Antibody mutations against a Bradyrhizobium avidin family protein

Target, an avidin family protein from Bradyrhizobium (possibly one domain of it): MTWVGKWQNQYGSIVEITSEADGRIEGTFRTALADSGFYGQTVPIVGLHQGNCIGFSSVGSSAAGDRVVSYAGLLRDGKMETAWFVVSDKALVAAGEGEPATLKPLNWWRAVTTSIDTFERVM

Starting antibody Fv, numbered sequentially along each chain: VH: EVQLVQSGAEVKKPGSSVKVSCKASGGTSKVPLISWVRQAPGQGLEWMGVIAFKVNKANYAQKFQGRVTITADESTSTAYMELSSLRSEDTAVYYCARERYINRALDSWGQGTLVTVSS VL: NFMLTQPHSVSESPGKTVTISCTRSSGSFNYQYLQWYQQRPGSAPTTVIYEDDERPSGVPDRFSGSIDSSSNSASLTISGLKTEDEADYYCQSYDIYNQAVVFGGGTKLTVL

Folding the sequences together gives this model.
């Protein structure tokens, strides 16, 4: 199987792909990064694959609002090289001392953030 | 409150190596990423690389690839930066800092370690 | 690769307002946050602005940040200047292709 299994990125976060049947991807994601909006959660992923190309997404909701993360990846030399995009419509803003945090709408150019993750298989 | 405490100043000869430590007091749960930044006298800030404690894997600035080795020991909450083949232009203050993943800010800095390279 | 360009120095009188610019040489500030750091002589840098325009706890509200995406520039504005604001200021962003933090060259602020 090309995709099924556990994959760990350069920060320790885990994608576990449980099915690749019929060109589909199913599995879960858990971040190792405490400043992620997904921290402490194992969330489902769904997606598609063709050849060495893969794409998958997950959704989340927290005190910081709703978000979608999508990965686009390529299997190369035994690694899943990915670019990801997170879309969030709001951000949590620290309040003054003794006040609860508030939400602010994000400007268009900040509603989407992106980076690159490299995943390697884990035993 | 996250505090990063670095090892003390060092004087080195050209051609040798230096290893600077950075301890994250209060553990690694709030410090998943440590970046290393240097500043030569009278100069600006220069990013050297970053390490993730959980996997002990580093990513390096292209300029330092091959000369710098960044490692981490999660059990002691300590990161290390080793720079080899030292030259006089490596004289600088070396900082460690907590790097945030989402915004890539360096929001907590160690006190700095002066490394002087002289013959 | 891109560079962040800052003026080498700026000066202004106490009580006045100064703006320090940070211009990206290529590509866009879109999708990557911009930070500002203050560094006093002999000390480590400290954050005065993160995520373009947010202030950490303890930073006075006379410090503000902004992004002008049409001119590909960022600004740190300090109003009501005080002598303790005299320091070096650095902007910082992130290069996703090289997976590297990028600093501006720094600006020396003198309060005369």
């Amino acid at each position: 199987m090309t995709w099924v299994g556990k994959w760990q990125n350069q920060y320790g976060s885990i994608v576990e792909i449980t099915s690749e049947a019929d060109g589909r991807i199913e599995g879960t994601f858990r971040t190792a990064l405490a400043d992620s909006g997904f921290y402490g959660q194992t969330v489902p992923i769904v997606g598609l694959h063709q050849g060495n190309c893969i794409g998958f997404s997950s959704v989340g909701s927290s005190a910081a609002g709703d978000r979608v993360v999508s990965y686009a990846g390529l299997l190369r030399d035994g690694k899943m090289e990915t670019a990801w995009f997170v879309v969030s419509d709001k951000a949590l803003v620290a309040a003054g001392e003794g006040e609860p945090a508030t939400l602010k709408p994000l400007n268009w150019w900040r509603a989407v953030t992106t980076s690159i993750d490299t995943f390697e298989r884990v035993m | 409150e996250v505090q990063l405490v670095q090892s003390g100043a060092e004087v080195k000869k050209p051609g040798s190596s230096v290893k600077v430590s950075c301890k994250a007091s209060g553990g690694t749960s709030k410090v998943p990423l440590i970046s290393w930044v240097r500043q030569a006298p009278g100069q600006g800030l220069e990013w050297m690389g970053v390490i993730a404690f959980k996997v002990n894997k580093a990513n390096y600035a292209q300029k330092f690839q091959g000369r710098v080795t960044i490692t981490a020991d999660e059990s002691t909450s300590t990161a290390y930066m080793e720079l080899s083949s030292l030259r006089s232009e490596d004289t600088a203050v070396y900082y460690c800092a907590r790097e945030r993943y989402i915004n890539r800010a360096l929001d907590s800095w160690g006190q700095g370690t002066l490394v002087t390279v002289s013959s | 690769n891109f560079m962040l360009t800052q003026p080498h120095s700026v000066s202004e009188s106490p009580g006045k307002t100064v703006t320090i610019s940070c211009t990206r040489s290529s590509g866009s500030f879109n999708y990557q946050y911009l930070q500002w750091y203050q560094q006093r002589p002999g000390s480590a840098p400290t954050t005065v602005i993160y995520e373009d325009d947010e202030r950490p706890s303890g930073v006075p509200d006379r410090f503000s940040g902004s992004i002008d995406s049409s001119s590909n520039s960022a600004s740190l504005t300090i109003s009501g200047l005080k002598t303790e604001d005299e320091a070096d200021y650095y902007c910082q962003s992130y290069d996703i292709y090289n997976q590297a933090v990028v600093f501006g060259g720094g600006t020396k602020l003198t309060v005369l």

All structures and binding outcomes here are computed predictions, not measurements.

1. Q: Heavy-chain Arg100 in CDR-H3 forms a salt bridge with target Asp35, and light-chain Ile96 in CDR-L3 rests against target Thr114 and Ser115. What do Arg100Tyr and Ile96Leu do together? A: Computed binding goes down, so the starting design remains the incumbent. No reliable complex emerges. Losing the salt bridge is a plausible cause, but the reshaped light-chain side chain could also contribute.

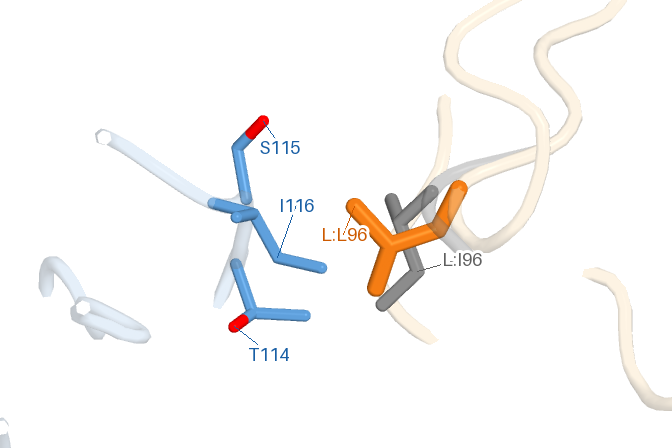
Light-chain Ile96Leu, with the old side chain in gray, the new in orange, and target Thr114, Ser115 and Ile116 in blue. In every panel, a dashed line is a polar contact in that particular model; the description keeps to bonds found in a majority of the models.

2. Q: Heavy-chain Leu33 in CDR-H1 lies against target Tyr11. What follows from Leu33Lys alone? A: The mutation sends computed binding down and is dropped. The modelled placement is uncertain, but a charged lysine probably suits the aromatic neighbor less well than a hydrophobic leucine.

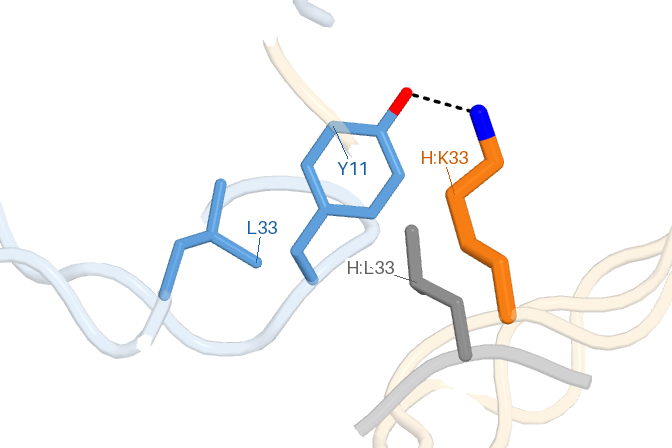
Heavy-chain Leu33Lys beside target Tyr11 and Leu33.

3. Q: Light-chain Asn30 in CDR-L1 touches target Trp109, and light-chain Ile96 meets target Thr114 and Ser115. How do Asn30Arg and Ile96Val fare? A: Computed binding goes up sharply, making this the incumbent. Arg30 stays on the tryptophan, now joined by light-chain Phe29, Ile67 and Ser69. Val96 contacts target Ser115 and Ile116, while heavy-chain Arg104 loses its hydrogen bond to that serine. Arginine's long, cationic side chain suits an aromatic ring, and fuller enclosure of the tryptophan may explain the gain, though neither mutation is tested alone.

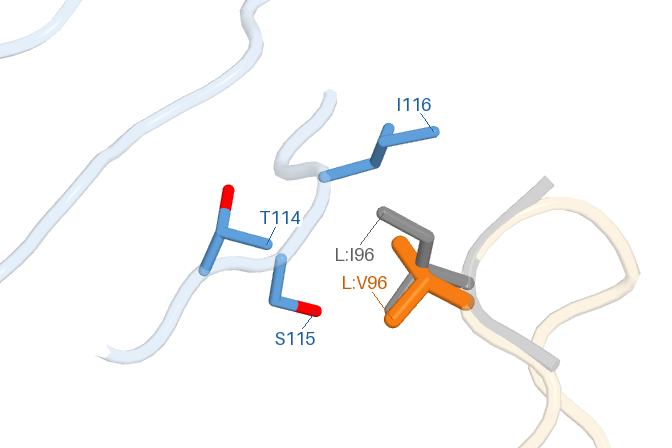
Light-chain Ile96Val beside target Thr114, Ser115 and Ile116.

4. Q: Heavy-chain Lys54 in CDR-H2 contacts target Ala32, light-chain Arg30 lies on target Trp109, and light-chain Gln99 in CDR-L3 hydrogen-bonds to target Gln10. What happens with Lys54Met, Arg30Leu and Gln99Met? A: Computed binding goes far down, and the incumbent stands. There is no trustworthy structure to inspect. Each mutation swaps a polar side chain for a hydrophobic one, so the cost may lie in losing the glutamine's hydrogen bond or the positive charges.

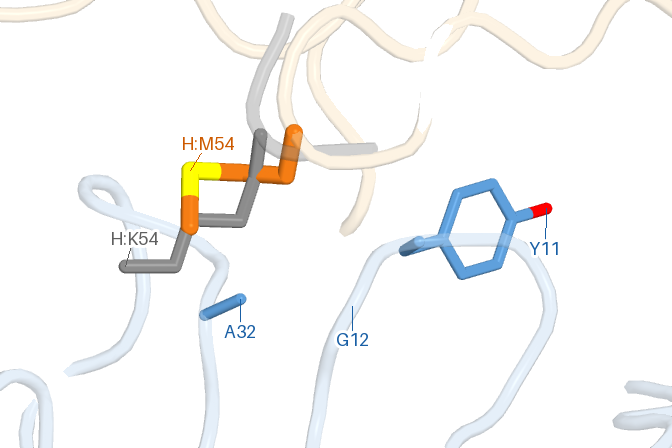
Heavy-chain Lys54Met with target Tyr11, Gly12 and Ala32.

5. Q: Heavy-chain Val55 in CDR-H2 touches target Gln8 and Tyr11, and heavy-chain Ile102 in CDR-H3 sits against target Asp35. What comes of Val55Thr with Ile102Arg? A: Both are kept, as computed binding goes up. Thr55 nestles against target Gln10 and Tyr11 and hydrogen-bonds to the Gln10 backbone. Arg102 ends up near target Arg67, a potentially repulsive pairing. Threonine, adding a hydroxyl within a valine-like shape, looks the likelier contributor, but this trial cannot separate them.

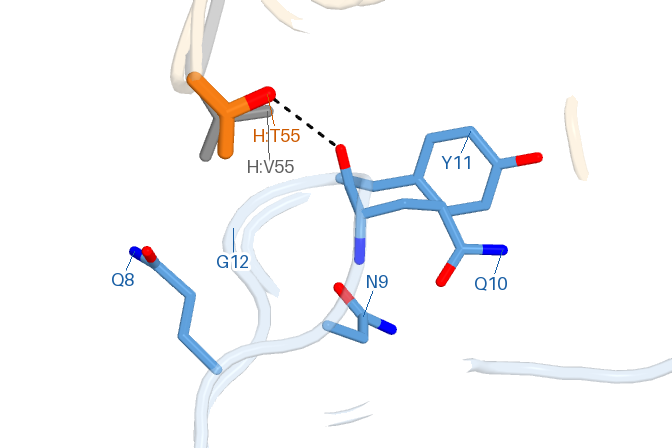
Heavy-chain Val55Thr with target Gln8, Gln10 and Tyr11.

6. Q: Light-chain Tyr31 in CDR-L1 lies across the target strand at Val112, Thr113 and Thr114. What does Tyr31Thr do? A: Computed binding goes down steeply, so tyrosine stays. Threonine reaches only target Thr114. Light-chain Phe29 and Ser69 also come away from target Trp109, although light-chain Arg30 gains a backbone hydrogen bond to target Arg110. The large ring probably both covers the strand and positions the surrounding loop.

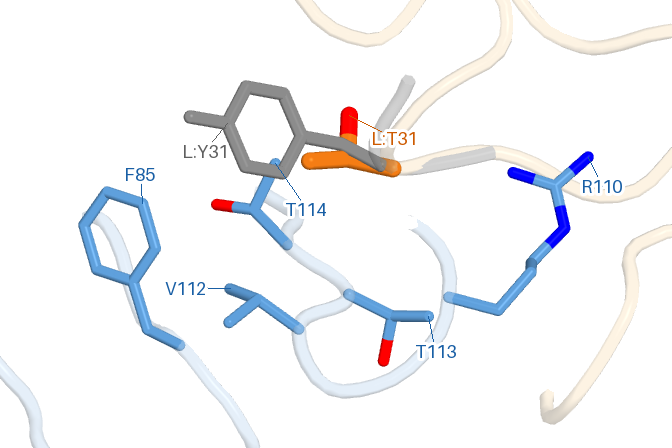
Light-chain Tyr31Thr with target Phe85, Arg110 and Val112 through Thr114.

7. Q: Heavy-chain Tyr101 in CDR-H3 sits among target Tyr11, Leu33 and Trp84, hydrogen-bonding to target Trp84 and Asp117. How does Tyr101His compare? A: Computed binding goes up, and histidine enters the incumbent. It keeps the same packing partners without those hydrogen bonds, and light-chain Val96 gains contact with target Thr114. A smaller ring may fit this hollow more comfortably, and the tyrosine's bonds may not repay the cost of removing its hydroxyl from water.

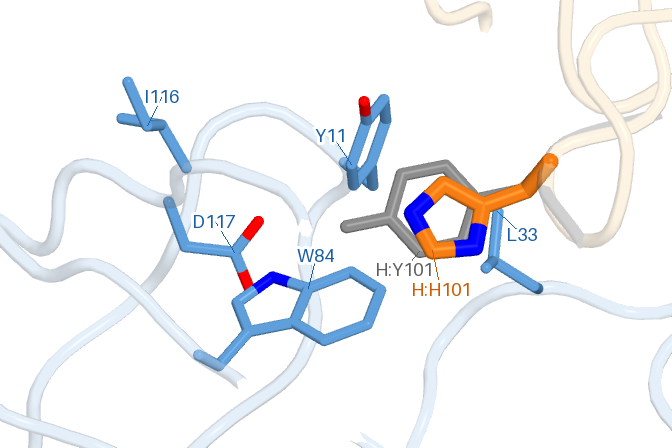
Heavy-chain Tyr101His among target Tyr11, Leu33, Trp84 and Asp117.

8. Q: Heavy-chain Glu99 and Ala105 in CDR-H3 and light-chain Asp95 in CDR-L3 make no lasting contact with the target. What is the effect of Glu99Leu, Ala105Glu and Asp95Glu? A: Together they take computed binding up, and all are carried forward. None of the new residues steadily touches the target either. Elsewhere, heavy-chain Leu33 picks up target Leu33, and light-chain Gln99 gains a hydrogen bond to target Gln10. Heavy-chain Arg104 loses its bond to target Tyr11, and light-chain Val96 leaves target Ile116. These exchanges do not clearly explain the gain, which may come indirectly from loop shape.

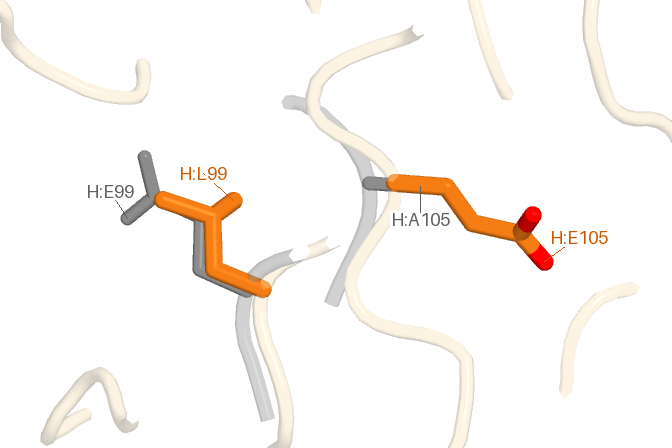
Heavy-chain Glu99Leu and Ala105Glu, with no target residue near enough to draw.

9. Q: Heavy-chain His101 contacts target Tyr11, Leu33 and Trp84. In CDR-L3, light-chain Val96 meets target Ser115 and light-chain Tyr97 grazes target Ile116. What about His101Tyr, Val96Ile and Tyr97Arg? A: Computed binding goes down by a wide margin, leaving the incumbent in place. Tyr101 keeps the packing and adds a hydrogen bond to target Trp84 and a backbone one to target Asp35. Ile96 adds target Thr114, and Arg97 only skims target Ile116. These added contacts do not explain the drop. The reversions undo changes from earlier gains, and the new charge may cost something too.

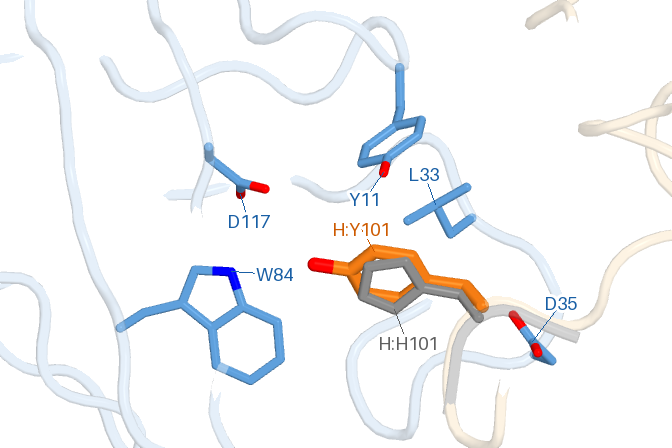
Heavy-chain His101Tyr among target Tyr11, Leu33, Asp35 and Trp84.

10. Q: Heavy-chain Lys30 in CDR-H1 brushes target Asp35, and heavy-chain His101 sits against target Tyr11, Leu33 and Trp84. Light-chain Glu54 in CDR-L2 touches target Val93 and forms a salt bridge with target Lys104. Where do Lys30Ile, His101Met and Glu54Tyr lead? A: Computed binding goes down, and none is kept. Ile30 grazes target Ala34, while Met101 loses target Trp84 and gains a backbone hydrogen bond to target Asp35. Tyr54 still touches the valine, but its position's salt bridge disappears, as does that from light-chain Asp53 to the same lysine. Lost charge pairing and lost ring packing are both plausible causes.

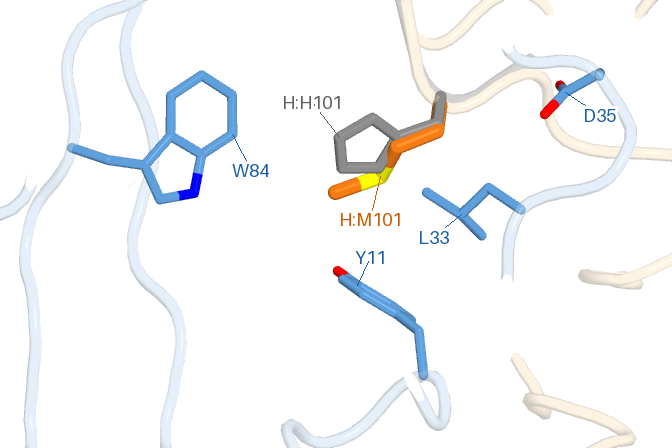
Heavy-chain His101Met among target Tyr11, Leu33, Asp35 and Trp84.

11. Q: Heavy-chain Lys30 and Arg102 lightly touch target Asp35 and Ala91, respectively, while heavy-chain Phe53 in CDR-H2 has no regular target partner. What do Lys30Arg, Phe53Pro and Arg102Ile bring? A: The incumbent holds, since computed binding goes down. Arg30 hydrogen-bonds to target Tyr39, but Pro53 and Ile102 make no stable target contact. Heavy-chain Leu33 parts from target Leu33, and light-chain Tyr33 from target Thr113. Proline may distort CDR-H2, though its effect is not isolated.

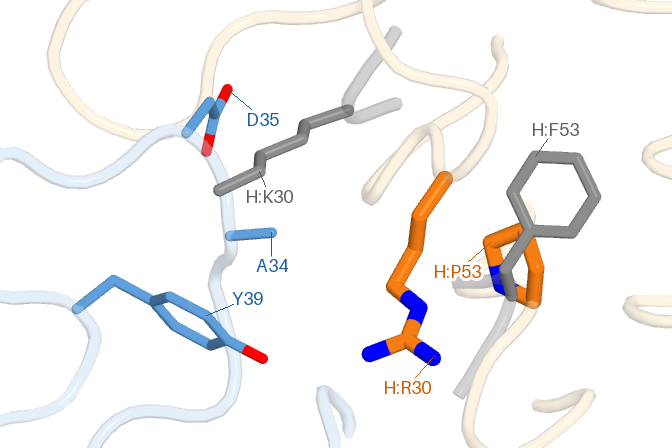
Heavy-chain Lys30Arg and Phe53Pro with target Ala34, Asp35 and Tyr39.

12. Q: Light-chain Tyr31 rests on target Val112 and Thr114, and light-chain Ser57 in CDR-L2 just reaches target Gly96 and Glu97. How do Tyr31Phe and Ser57Arg turn out? A: Computed binding stays about level, and the incumbent is retained. Phe31 covers target Phe85 and Val112 through Thr114, while Arg57 hydrogen-bonds to the backbone of target Ala95 and Glu99. Alongside the threonine trial, this suggests that the ring matters more than the hydroxyl at light-chain 31, unless the two mutations offset each other.

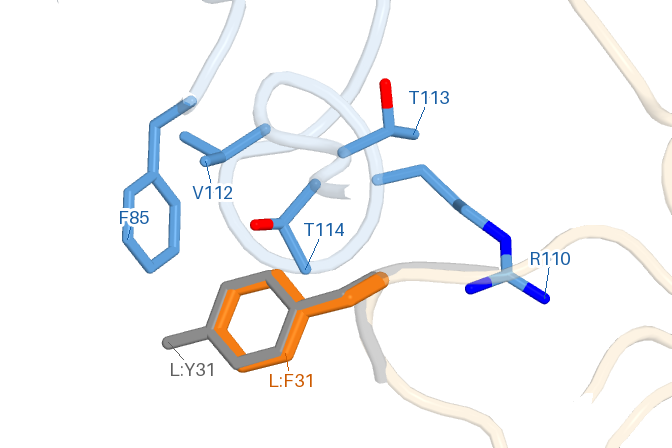
Light-chain Tyr31Phe with target Phe85, Arg110 and Val112 through Thr114.

13. Q: Heavy-chain Thr55 lies against target Gln10 and Tyr11 and bonds to the former's backbone. What does Thr55Ser change? A: With serine, computed binding goes down, so threonine remains. The hydrogen bond survives, but the packing goes with the methyl group. Valine offers packing and serine the bond, so threonine is probably favored for supplying both.

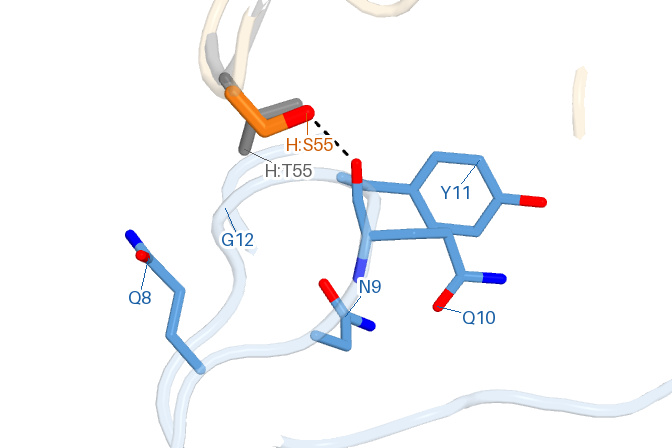
Heavy-chain Thr55Ser with target Gln8, Gln10 and Tyr11.

14. Q: Heavy-chain Arg98 in CDR-H3 has a glancing contact with target Asp35, and light-chain Arg30 lies on target Trp109. What results from Arg98Asp and Arg30Lys? A: Computed binding goes down, and both are discarded. Asp98 has no persistent target contact, Lys30 stays on the tryptophan, and heavy-chain Leu33 loses target Leu33. Reversing a charge near the target's aspartate may be unfavorable, or lysine may cover the ring less well than arginine.

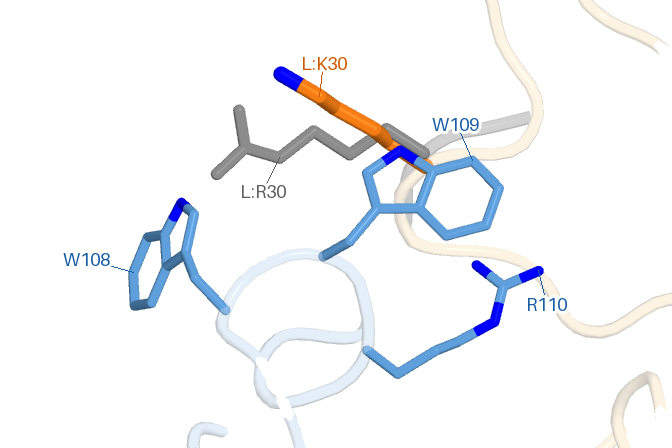
Light-chain Arg30Lys beside target Trp108, Trp109 and Arg110.

The best design overall comes from trial 8, with computed binding far above the start. It carries heavy-chain Val55Thr, Glu99Leu, Tyr101His, Ile102Arg and Ala105Glu, plus light-chain Asn30Arg and Ile96Val.

Final sequence: VH: EVQLVQSGAEVKKPGSSVKVSCKASGGTSKVPLISWVRQAPGQGLEWMGVIAFKTNKANYAQKFQGRVTITADESTSTAYMELSSLRSEDTAVYYCARLRHRNRELDSWGQGTLVTVSS VL: NFMLTQPHSVSESPGKTVTISCTRSSGSFRYQYLQWYQQRPGSAPTTVIYEDDERPSGVPDRFSGSIDSSSNSASLTISGLKTEDEADYYCQSYEVYNQAVVFGGGTKLTVL

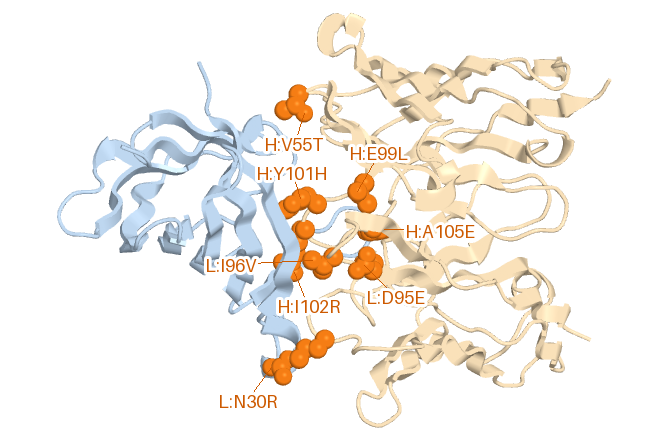
The whole final complex, with the target in pale blue, the binder in pale orange and side chains that differ from the start as orange spheres.

On the heavy chain, the predictions favor hydrophobic leucine at 33 against target Tyr11, threonine at 55 for both packing and a bond to the target Gln10 backbone, and a compact histidine ring at 101 beside target Trp84. On the light chain, they favor an aromatic ring at 31 over target Val112 to Thr114. Single mutations support these choices and argue against lysine, serine, tyrosine and threonine at those respective positions.

More tentatively, combined mutations favor light-chain Arg30 on target Trp109, a small light-chain Val96 by target Ser115, and keeping heavy-chain Leu99 and Glu105 with light-chain Glu95. The predictions also lean toward preserving the salt bridges from heavy-chain Arg100 to target Asp35 and from light-chain Asp53 and Glu54 to target Lys104, and away from proline at heavy-chain 53 or an acid at heavy-chain 98. Extra hydrogen bonds alone are a poor guide to computed binding against this target.